The target is a bacterial ribbon-helix-helix protein, the CopG domain-containing protein, with this sequence: MIFLNKESDKKVRIKVRLYEEESEKLKRCASACGLSQSALIRQLCKGKAPKPQPQKEFWELLNALYDVHNSFQKCSKYEPSALEICKEIECLILDLQEAG

Starting antibody Fv, numbered sequentially along each chain (H: heavy, L: light; target residues carry no prefix): VH: EVQLQESGPSLVKPSQTLSLTCSVTGDNISDFIWSWIRKFPGNKLEYMGYIKYSGRTYYHPSLKSRISITRDTSKNQHYLQLSSVTTEDTATYYCANALGRYWGEGTLVTVSA VL: DIVLTQSPATLSVTPGDSVSLSCRASQSIAGGLHWYQQKSHESPRLLIKYANSSLSGIPSRFSGSGSGTDFTLSINSVETEDFGMYFCQQNMRIPRTFGGGTKLEIK

Predicted starting complex, target first:
């Protein structure tokens, strides 16, 4: 955990590579919290769990994710590849809720 | 089709550890994130926490020092331990999946001397 | 902690009546509210998620509305199987909290 704590507003740029799915999750989480991706990462590095913004679109997303999870769960009994997608959606719902 | 059943002692003495088992049938516990909820006398519900696929847990902050949720996939079971109980921990304990669609029948645990 | 206050504590009705159950949050939770039903000797059943979205298999007489701090569960034409406890629950803020419940009972 390397922060330039002594010089306020000084930031160090880092470059990271993410898989496409990781990048999409980061983008969705930042948007749900009303933060830039940089701001979200900085809060997580401080051990903070930022709270989701109380927006209609955020809750509509969670509702849609819940329905998609339910569909993939039913499908996973007949199509095993759906199970991993189902688990990923479940974790996303819970992670978004825990950030609040 | 998915069925959950809580089991464990119905009477626990103060200062002891409350230990409950949730047995799952009709599906693998590895396919869900599992949680525990309790209902106090007077119909007050408290969400206690859950265990994720990675083994990371979420716990109610007031319980964090006393609670442990674990699982054993080979037995298709998950467990609740609550240490240092008092009479205020008397409640009906439920296991459920984290999204709230499947619930056990509940088991009453009384904490008294 | 977000406190959810449900009112009334008890609601006595005749089958066929239409009723509204209230849940008020101590701070805004926007749409992060869920409704559970618990009948005597049964486990809780999730009825409405995210304020206004019914789960599959829930009778159409149940509906949810509201946002922010004030939420309502409506039951059009109460049936005899509807009597029991109703709880609201929020997932917006840690810790997750439940309301104190409304008992729906036969008059």
């Amino acid at each position: 955990m390397i922060f330039l704590n002594k010089e306020s507003d000084k930031k160090v740029r880092i470059k990271v590579r993410l898989y496409e799915e990781e990048s999409e999750k980061l983008k969705r989480c930042a948007s749900a919290c009303g933060l830039s991706q940089s701001a979200l990462i900085r809060q997580l590095c401080k051990g903070k769990a930022p709270k989701p913004q109380p927006q209609k679109e955020f809750w509509e997303l969670l509702n849609a994710l819940y329905d998609v999870h339910n569909s993939f769960q039913k499908c996973s009994k007949y199509e095993p590849s759906a199970l991993e997608i189902c688990k990923e959606i479940e974790c996303l719902i819970l992670d978004l809720q825990e950030a609040g | 089709e998915v069925q959950l059943q809580e089991s464990g002692p119905s009477l626990v003495k103060p200062s002891q550890t409350l230990s409950l088992t949730c047995s799952v049938t009709g599906d693998n516990i590895s396919d869900f994130i599992w949680s525990w909820i309790r209902k106090f006398p007077g119909n007050k519900l408290e969400y206690m926490g859950y265990i994720k696929y990675s083994g990371r847990t979420y716990y109610h902050p007031s319980l964090k020092s006393r609670i442990s949720i674990t699982r054993d996939t080979s037995k298709n079971q998950h467990y609740l331990q609550l240490s240092s109980v008092t009479t205020e921990d008397t409640a009906t304990y439920y296991c459920a999946n984290a999204l709230g669609r499947y619930w056990g029948e509940g088991t009453l645990v009384t904490v008294s001397a | 902690d977000i406190v959810l206050t449900q009112s009334p504590a008890t609601l006595s009705v005749t089958p066929g009546d239409s009723v509204s159950l209230s849940c008020r949050a101590s701070q805004s939770i926007a749409g992060g509210l869920h409704w559970y039903q618990q009948k005597s000797h049964e486990s809780p059943r999730l009825l409405i998620k995210y304020a206004n979205s019914s789960l599959s298999g829930i009778p159409s007489r149940f509906s949810g509305s509201g946002s922010g701090t004030d939420f309502t569960l409506s039951i059009n034409s109460v049936e005899t199987e509807d009597f029991g406890m109703y709880f609201c629950q929020q997932n917006m803020r840690i810790p997750r909290t439940f309301g104190g419940g409304t008992k729906l009972e036969i008059k």

Nothing here was tested in an assay, so all structures and effects on binding are a model's predictions.

What happens when the starting design, our first baseline, receives H:D31N/L:N91V?

Prediction: The candidate ranks about level, and the baseline stays. H:Asn31 in CDR-H1 rests against Leu83 just as the aspartate did, so that contact seems not to need a charge. In CDR-L3, L:Val91 packs against Gln97, which the asparagine only grazed, without a clear benefit.

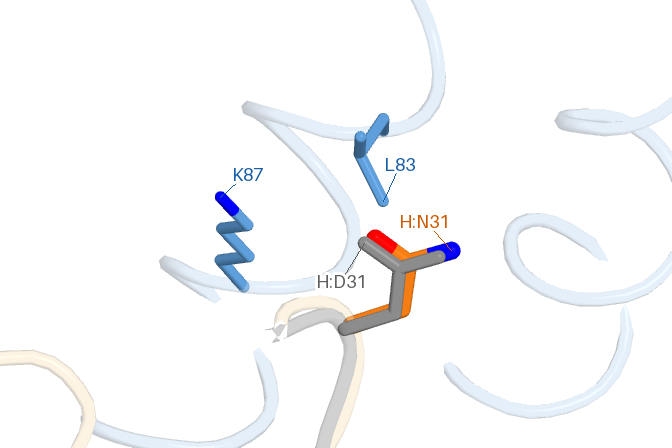
H:D31N near Leu83 and Lys87, with the old side chain gray, the new one orange and target residues blue. These views use one predicted model apiece and draw its polar contacts as dashes; a bond that most other predictions lack is treated as absent in the text.

How does H:D31N/H:R101I/L:S53G compare?

Prediction: Predicted affinity is essentially unchanged, so the baseline holds. H:Asn31 again meets Leu83. In CDR-H3, H:Arg101 hydrogen-bonded to His69, Asn70 and Gln73, whereas isoleucine keeps only the packing against Tyr66. L:Gly53 in CDR-L2 gives up the serine's bond to Asn63, and H:Tyr102 loses its bond to Gln73. These polar contacts may contribute little, perhaps because water competes for them.

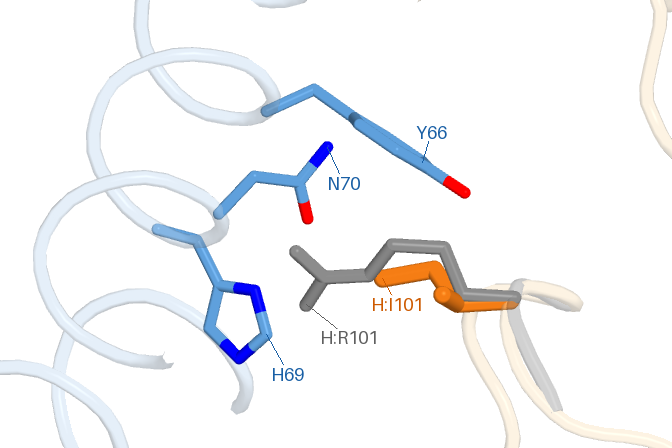
H:R101I near Tyr66, His69 and Asn70, with the old binder overlaid on the new pose.

What if H:R101I comes in a different combination, H:Y53Q/H:R101I/L:R93A?

Prediction: This candidate ranks lower and is set aside. The model cannot place it reliably, so only the old contacts offer clues. H:Tyr53 in CDR-H2 lay against Lys87 and Cys91 and hydrogen-bonded to Glu90, while L:Arg93 scarcely reached the target. Since H:R101I was tolerated before, losing the tyrosine is a plausible cause, though not an isolated one.

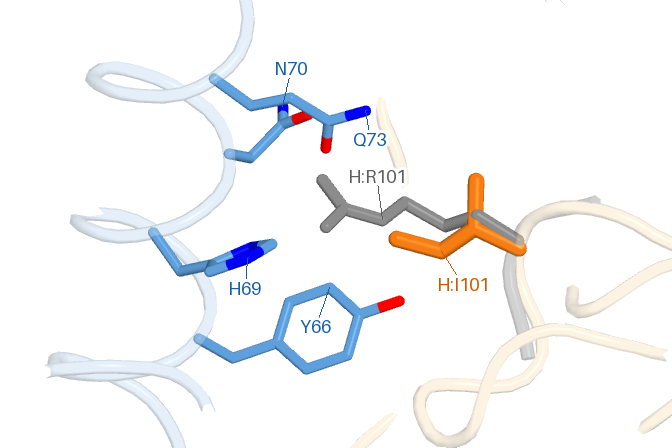
H:R101I laid onto the earlier pose, near Tyr66, His69, Asn70 and Gln73.

What does the model make of H:D31N/L:G31Y/L:I94K?

Prediction: Binding is predicted to strengthen, and this becomes the baseline. In CDR-L1, a glycine that hardly reached Trp59 gives way to a ring that packs against both Trp59 and Lys56. L:Lys94 preserves the isoleucine's packing on Glu98 and adds a salt bridge. L:Arg96 also pairs with Glu98, while H:Lys52 lets go of it. H:Asn31 stays on Leu83, so the added surface and charge pairing on the light chain are the likelier sources of the gain.

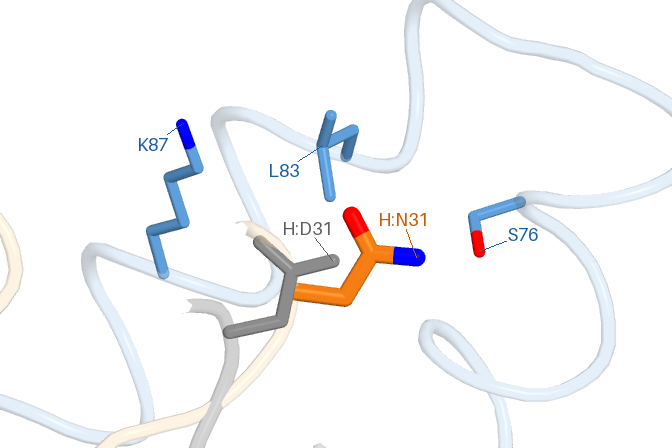
H:D31N with Ser76, Leu83 and Lys87.

From this baseline, what follows from L:S28Q/L:Y50E/L:S53K?

Prediction: A large loss is predicted, and the baseline is retained. No dependable pose emerges. Previously, L:Tyr50 in CDR-L2 packed against Trp59, Leu62 and Asn63 and hydrogen-bonded to Gln97, while L:Ser28 bonded to Gln53 and L:Ser53 to Asn63. A charged glutamate probably suits the tyrosine's largely nonpolar site poorly, although either serine substitution could contribute.

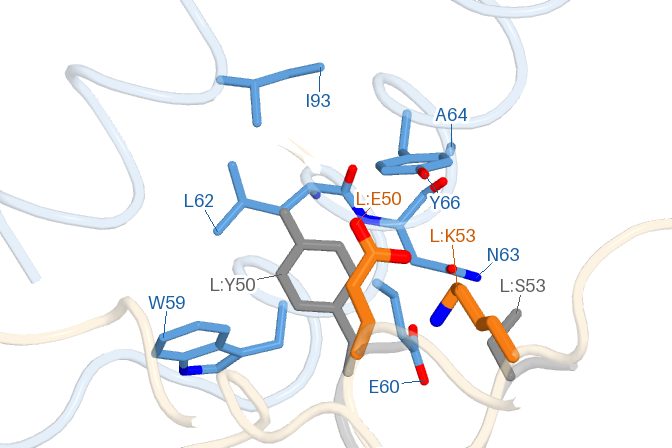
L:Y50E/L:S53K laid onto the earlier pose, near Trp59, Leu62, Asn63 and Tyr66.

How does the opposite charge at L:50 fare, in L:I29V/L:Y50R/L:S53A?

Prediction: The candidate ranks far lower and is dropped, again without a trustworthy pose. L:Ile29 had only brushed Gln53 and Trp59, and alanine cannot make the hydrogen bond from L:Ser53 to Asn63. Arginine is long but does not reproduce a phenol ring. With both charges faring badly, the common suspect is the missing tyrosine.

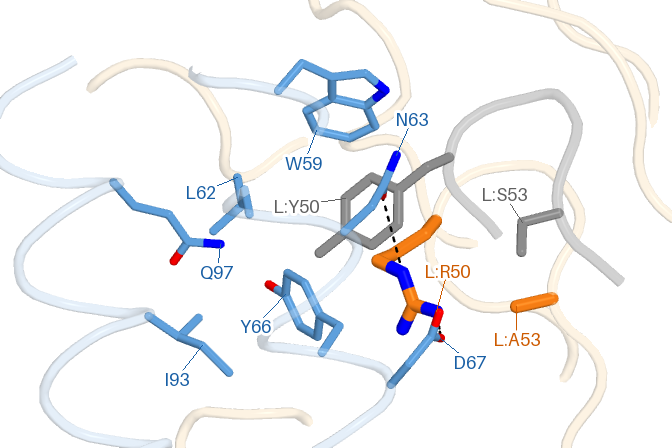
L:Y50R/L:S53A with Trp59, Leu62, Asn63, Tyr66 and Gln97.

What comes of pairing two earlier substitutions as L:S53G/L:N91V?

Prediction: Predicted affinity increases, and both are carried into the new baseline. L:Val91 trades the hydrogen bond that asparagine had been making to Gln97 for packing, and L:Gly53 gives up the bond to Asn63. Elsewhere, H:Ile33 gains contact with Cys91 and H:Leu99 with Leu94, while H:Arg101 loses packing on Tyr66 and Asn70. The Fv may settle slightly differently. Each substitution appeared earlier in a neutral candidate, so context seems to matter.

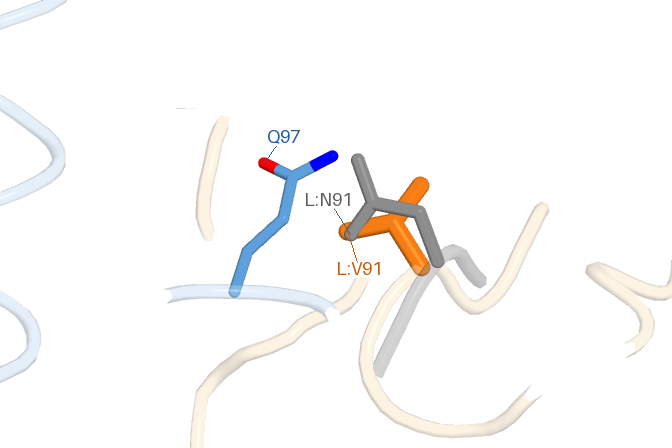
L:N91V beside Gln97.

What is the effect of placing valine at two heavy-chain positions, H:Y53V/H:L99V?

Prediction: By the model, this candidate is less likely to bind, and the baseline stands. H:Val53 makes no lasting contact where tyrosine reached Lys87, Glu90 and Cys91. In CDR-H3, H:Val99 still touches Tyr66, Glu90 and Ile93 but loses His69, Leu94 and the backbone hydrogen bond to Tyr66. Valine is hydrophobic, yet appears too short for these sites.

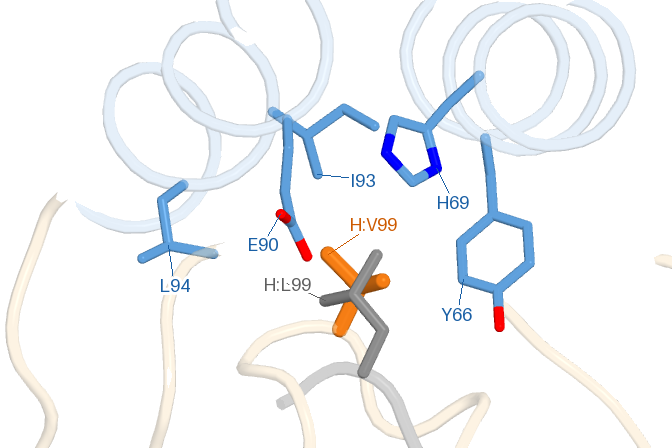
H:L99V among Tyr66, His69, Glu90, Ile93 and Leu94.

What about introducing charges with H:Y53E/L:M92R?

Prediction: The ranking barely moves, so neither is adopted. H:Glu53 loses the tyrosine's contacts with Glu90 and Cys91 but forms a salt bridge with Lys87, which may compensate. L:Arg92 in CDR-L3 stays against Trp59, as methionine did, and hydrogen-bonds to the backbone at Gln97 and Ala99. Meanwhile, H:Tyr50 loses its bond to Glu98. A gain at one position could be masking a loss at the other.

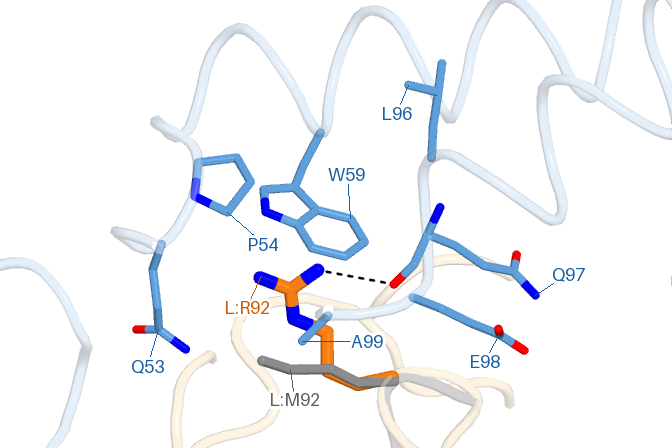
L:M92R near Trp59, Gln97 and Ala99, with the old binder overlaid on the new pose.

Where does H:I33N/H:L99S/L:I29V rank?

Prediction: It falls far below the baseline and is discarded. H:Ser99 retains only Tyr66 from the leucine's broad patch, losing His69, Glu90, Ile93 and Leu94. H:Asn33 in CDR-H1 adds a hydrogen bond to Glu90 but leaves Cys91, and H:Tyr53 loses its own bond to Glu90. L:Val29 remains marginal, like the isoleucine. The new polar contact probably cannot repay the lost hydrophobic packing.

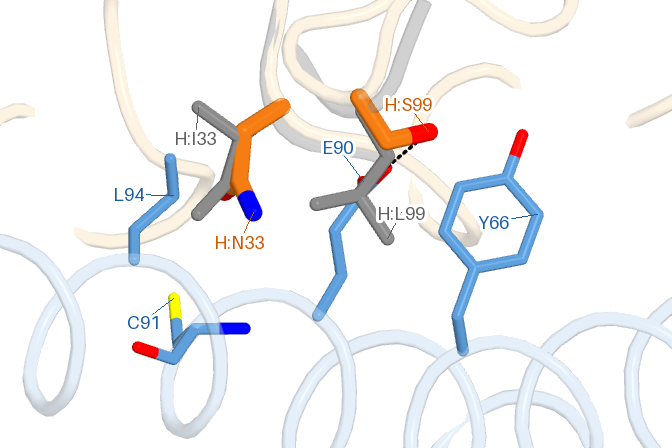
H:L99S/H:I33N near Tyr66, Glu90, Cys91 and Leu94, with the old binder overlaid on the new pose.

How does the model respond to L:Y31F/L:Y50F/L:G53T?

Prediction: Binding is predicted to weaken sharply, leaving the baseline in place. L:Phe50 keeps the ring's packing but has no hydroxyl to bond with Gln97, and L:Phe31 holds Trp59 while losing Lys56. L:Thr53 packs against Asn63 and hydrogen-bonds to it, which glycine could not. The tyrosine hydroxyls may matter, but these modest contact changes do not fully explain so large a drop.

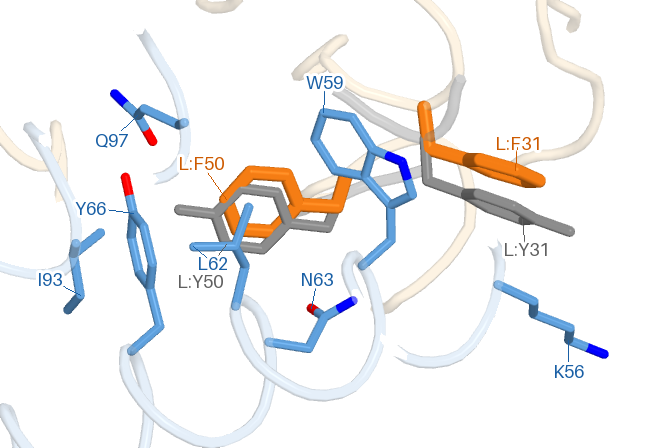
L:Y50F/L:Y31F with Lys56, Trp59, Leu62, Asn63, Tyr66 and Gln97.

What changes with L:S54L/L:R96T?

Prediction: There is no clear gain or loss, and the baseline is kept. L:Ser54 only skimmed Asp67, and leucine finds no stable contact. L:Thr96 forfeits the arginine's salt bridge with Glu98. That bridge may be dispensable because L:Lys94 already pairs with the same glutamate, or because H:Arg101 picks up contacts with His69 and Asn70.

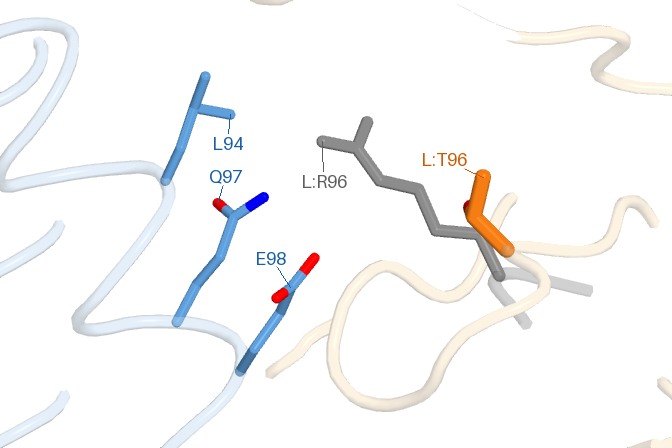
L:R96T near Leu94, Gln97 and Glu98.

What does H:F32H/H:K52R/H:A98V do?

Prediction: The candidate ranks higher and takes over as the baseline. H:His32 in CDR-H1 hydrogen-bonds to Gln73, where phenylalanine only packed. H:Arg52 in CDR-H2 keeps the salt bridge with Asp95 and adds packing on Leu94. H:Val98 in CDR-H3 extends the alanine's contact with Leu94 to Glu90, although H:Ile33 and H:Leu99 slip off Leu94. Each substitution adds an interaction, so the gain cannot be assigned to any one.

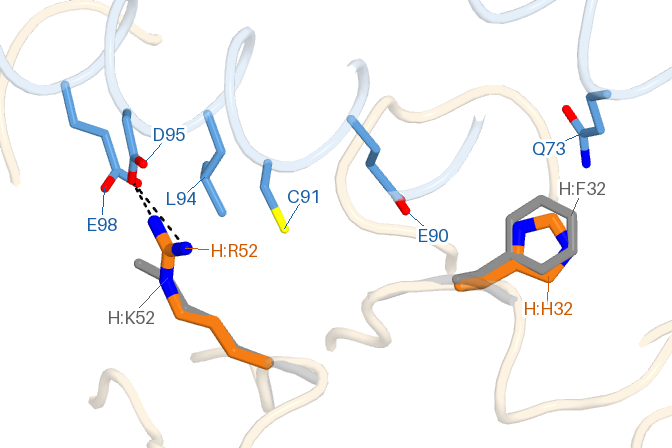
H:K52R/H:F32H near Gln73, Leu94 and Asp95, with the old binder overlaid on the new pose.

How does H:N31M/H:I33K/H:R101Y measure up against that baseline?

Prediction: Predicted affinity decreases steeply, and none of these is kept. H:Met31 shifts from Leu83 to Lys87, H:Lys33 reaches beyond Glu90 to Cys91 and Leu94, and H:Tyr101 adds His69 to the contact with Tyr66. However, H:Tyr50 and H:Arg52 lose Leu94, and H:Tyr53 loses its packing on Glu90. The lysine may crowd its neighbors or carry charge into a nonpolar spot. More contact at the substituted positions need not mean a better fit.

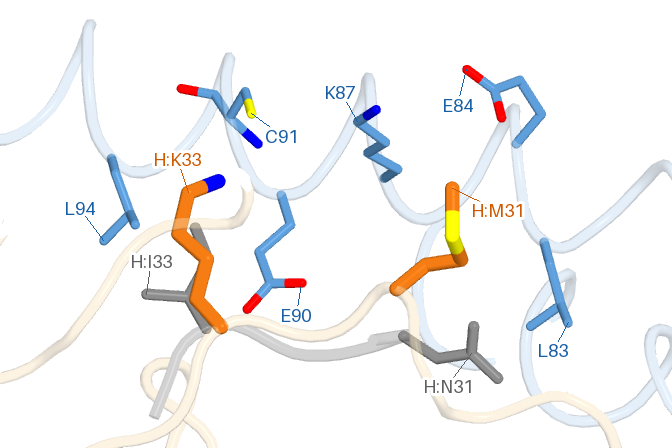
H:I33K/H:N31M with Leu83, Lys87, Glu90, Cys91 and Leu94.

What is the result of H:Y53K/L:S28K/L:S54T?

Prediction: The model ranks it lower, so the baseline remains. None of the new side chains holds a steady contact. H:Lys53 abandons the tyrosine's site on Lys87, Glu90 and Cys91, possibly repelled by Lys87, with which glutamate could pair. L:Lys28 loses the serine's packing on Gly34 and its hydrogen bonds to Gln53. Position L:54 was already marginal and probably matters least.

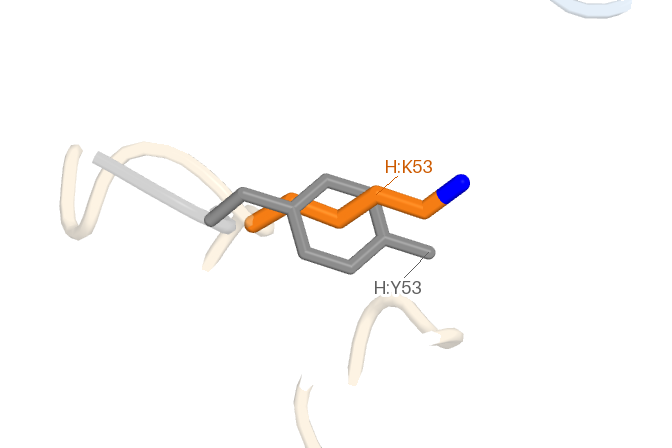
H:Y53K with the old binder overlaid on the new pose and no target residue close enough to draw.

The best design overall carries H:D31N/H:F32H/H:K52R/H:A98V and L:G31Y/L:S53G/L:I94K/L:N91V. It ranks far above the start, and the model is moderately confident in its interface.

Final sequence: VH: EVQLQESGPSLVKPSQTLSLTCSVTGDNISNHIWSWIRKFPGNKLEYMGYIRYSGRTYYHPSLKSRISITRDTSKNQHYLQLSSVTTEDTATYYCANVLGRYWGEGTLVTVSA VL: DIVLTQSPATLSVTPGDSVSLSCRASQSIAYGLHWYQQKSHESPRLLIKYANGSLSGIPSRFSGSGSGTDFTLSINSVETEDFGMYFCQQVMRKPRTFGGGTKLEIK

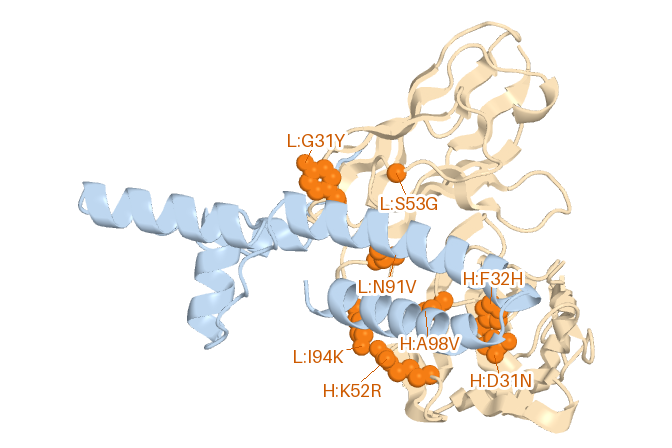
The final complex, with the target pale blue, the binder pale orange and side chains that differ from the start as orange spheres.

The predictions favor a binder that covers the target's helical surface with aromatic and aliphatic side chains, backed by well-placed polar partners. Around Trp59, they favor tyrosine at L:31, reaching Lys56, and at L:50, covering Leu62, Asn63 and Tyr66 while bonding to Gln97. Small glycine at L:53 and valine at L:91 do well together. Across Tyr66, Glu90, Ile93 and Leu94, the preference is for H:Leu99, H:Ile33 and H:Val98. H:Tyr53 suits Lys87, Glu90 and Cys91, with glutamate the only replacement seen in a candidate that held its rank. Asp95 and Glu98 are matched by positive charges at H:52 and L:94, and Gln73 by a hydrogen-bonding histidine at H:32.

The predictions argue against replacing L:Tyr50, shortening H:Leu99, making H:33 polar or charged, and putting glutamine, valine or lysine at H:53. Because substitutions always came in groups, these preferences are inferences from recurring patterns and computed contacts.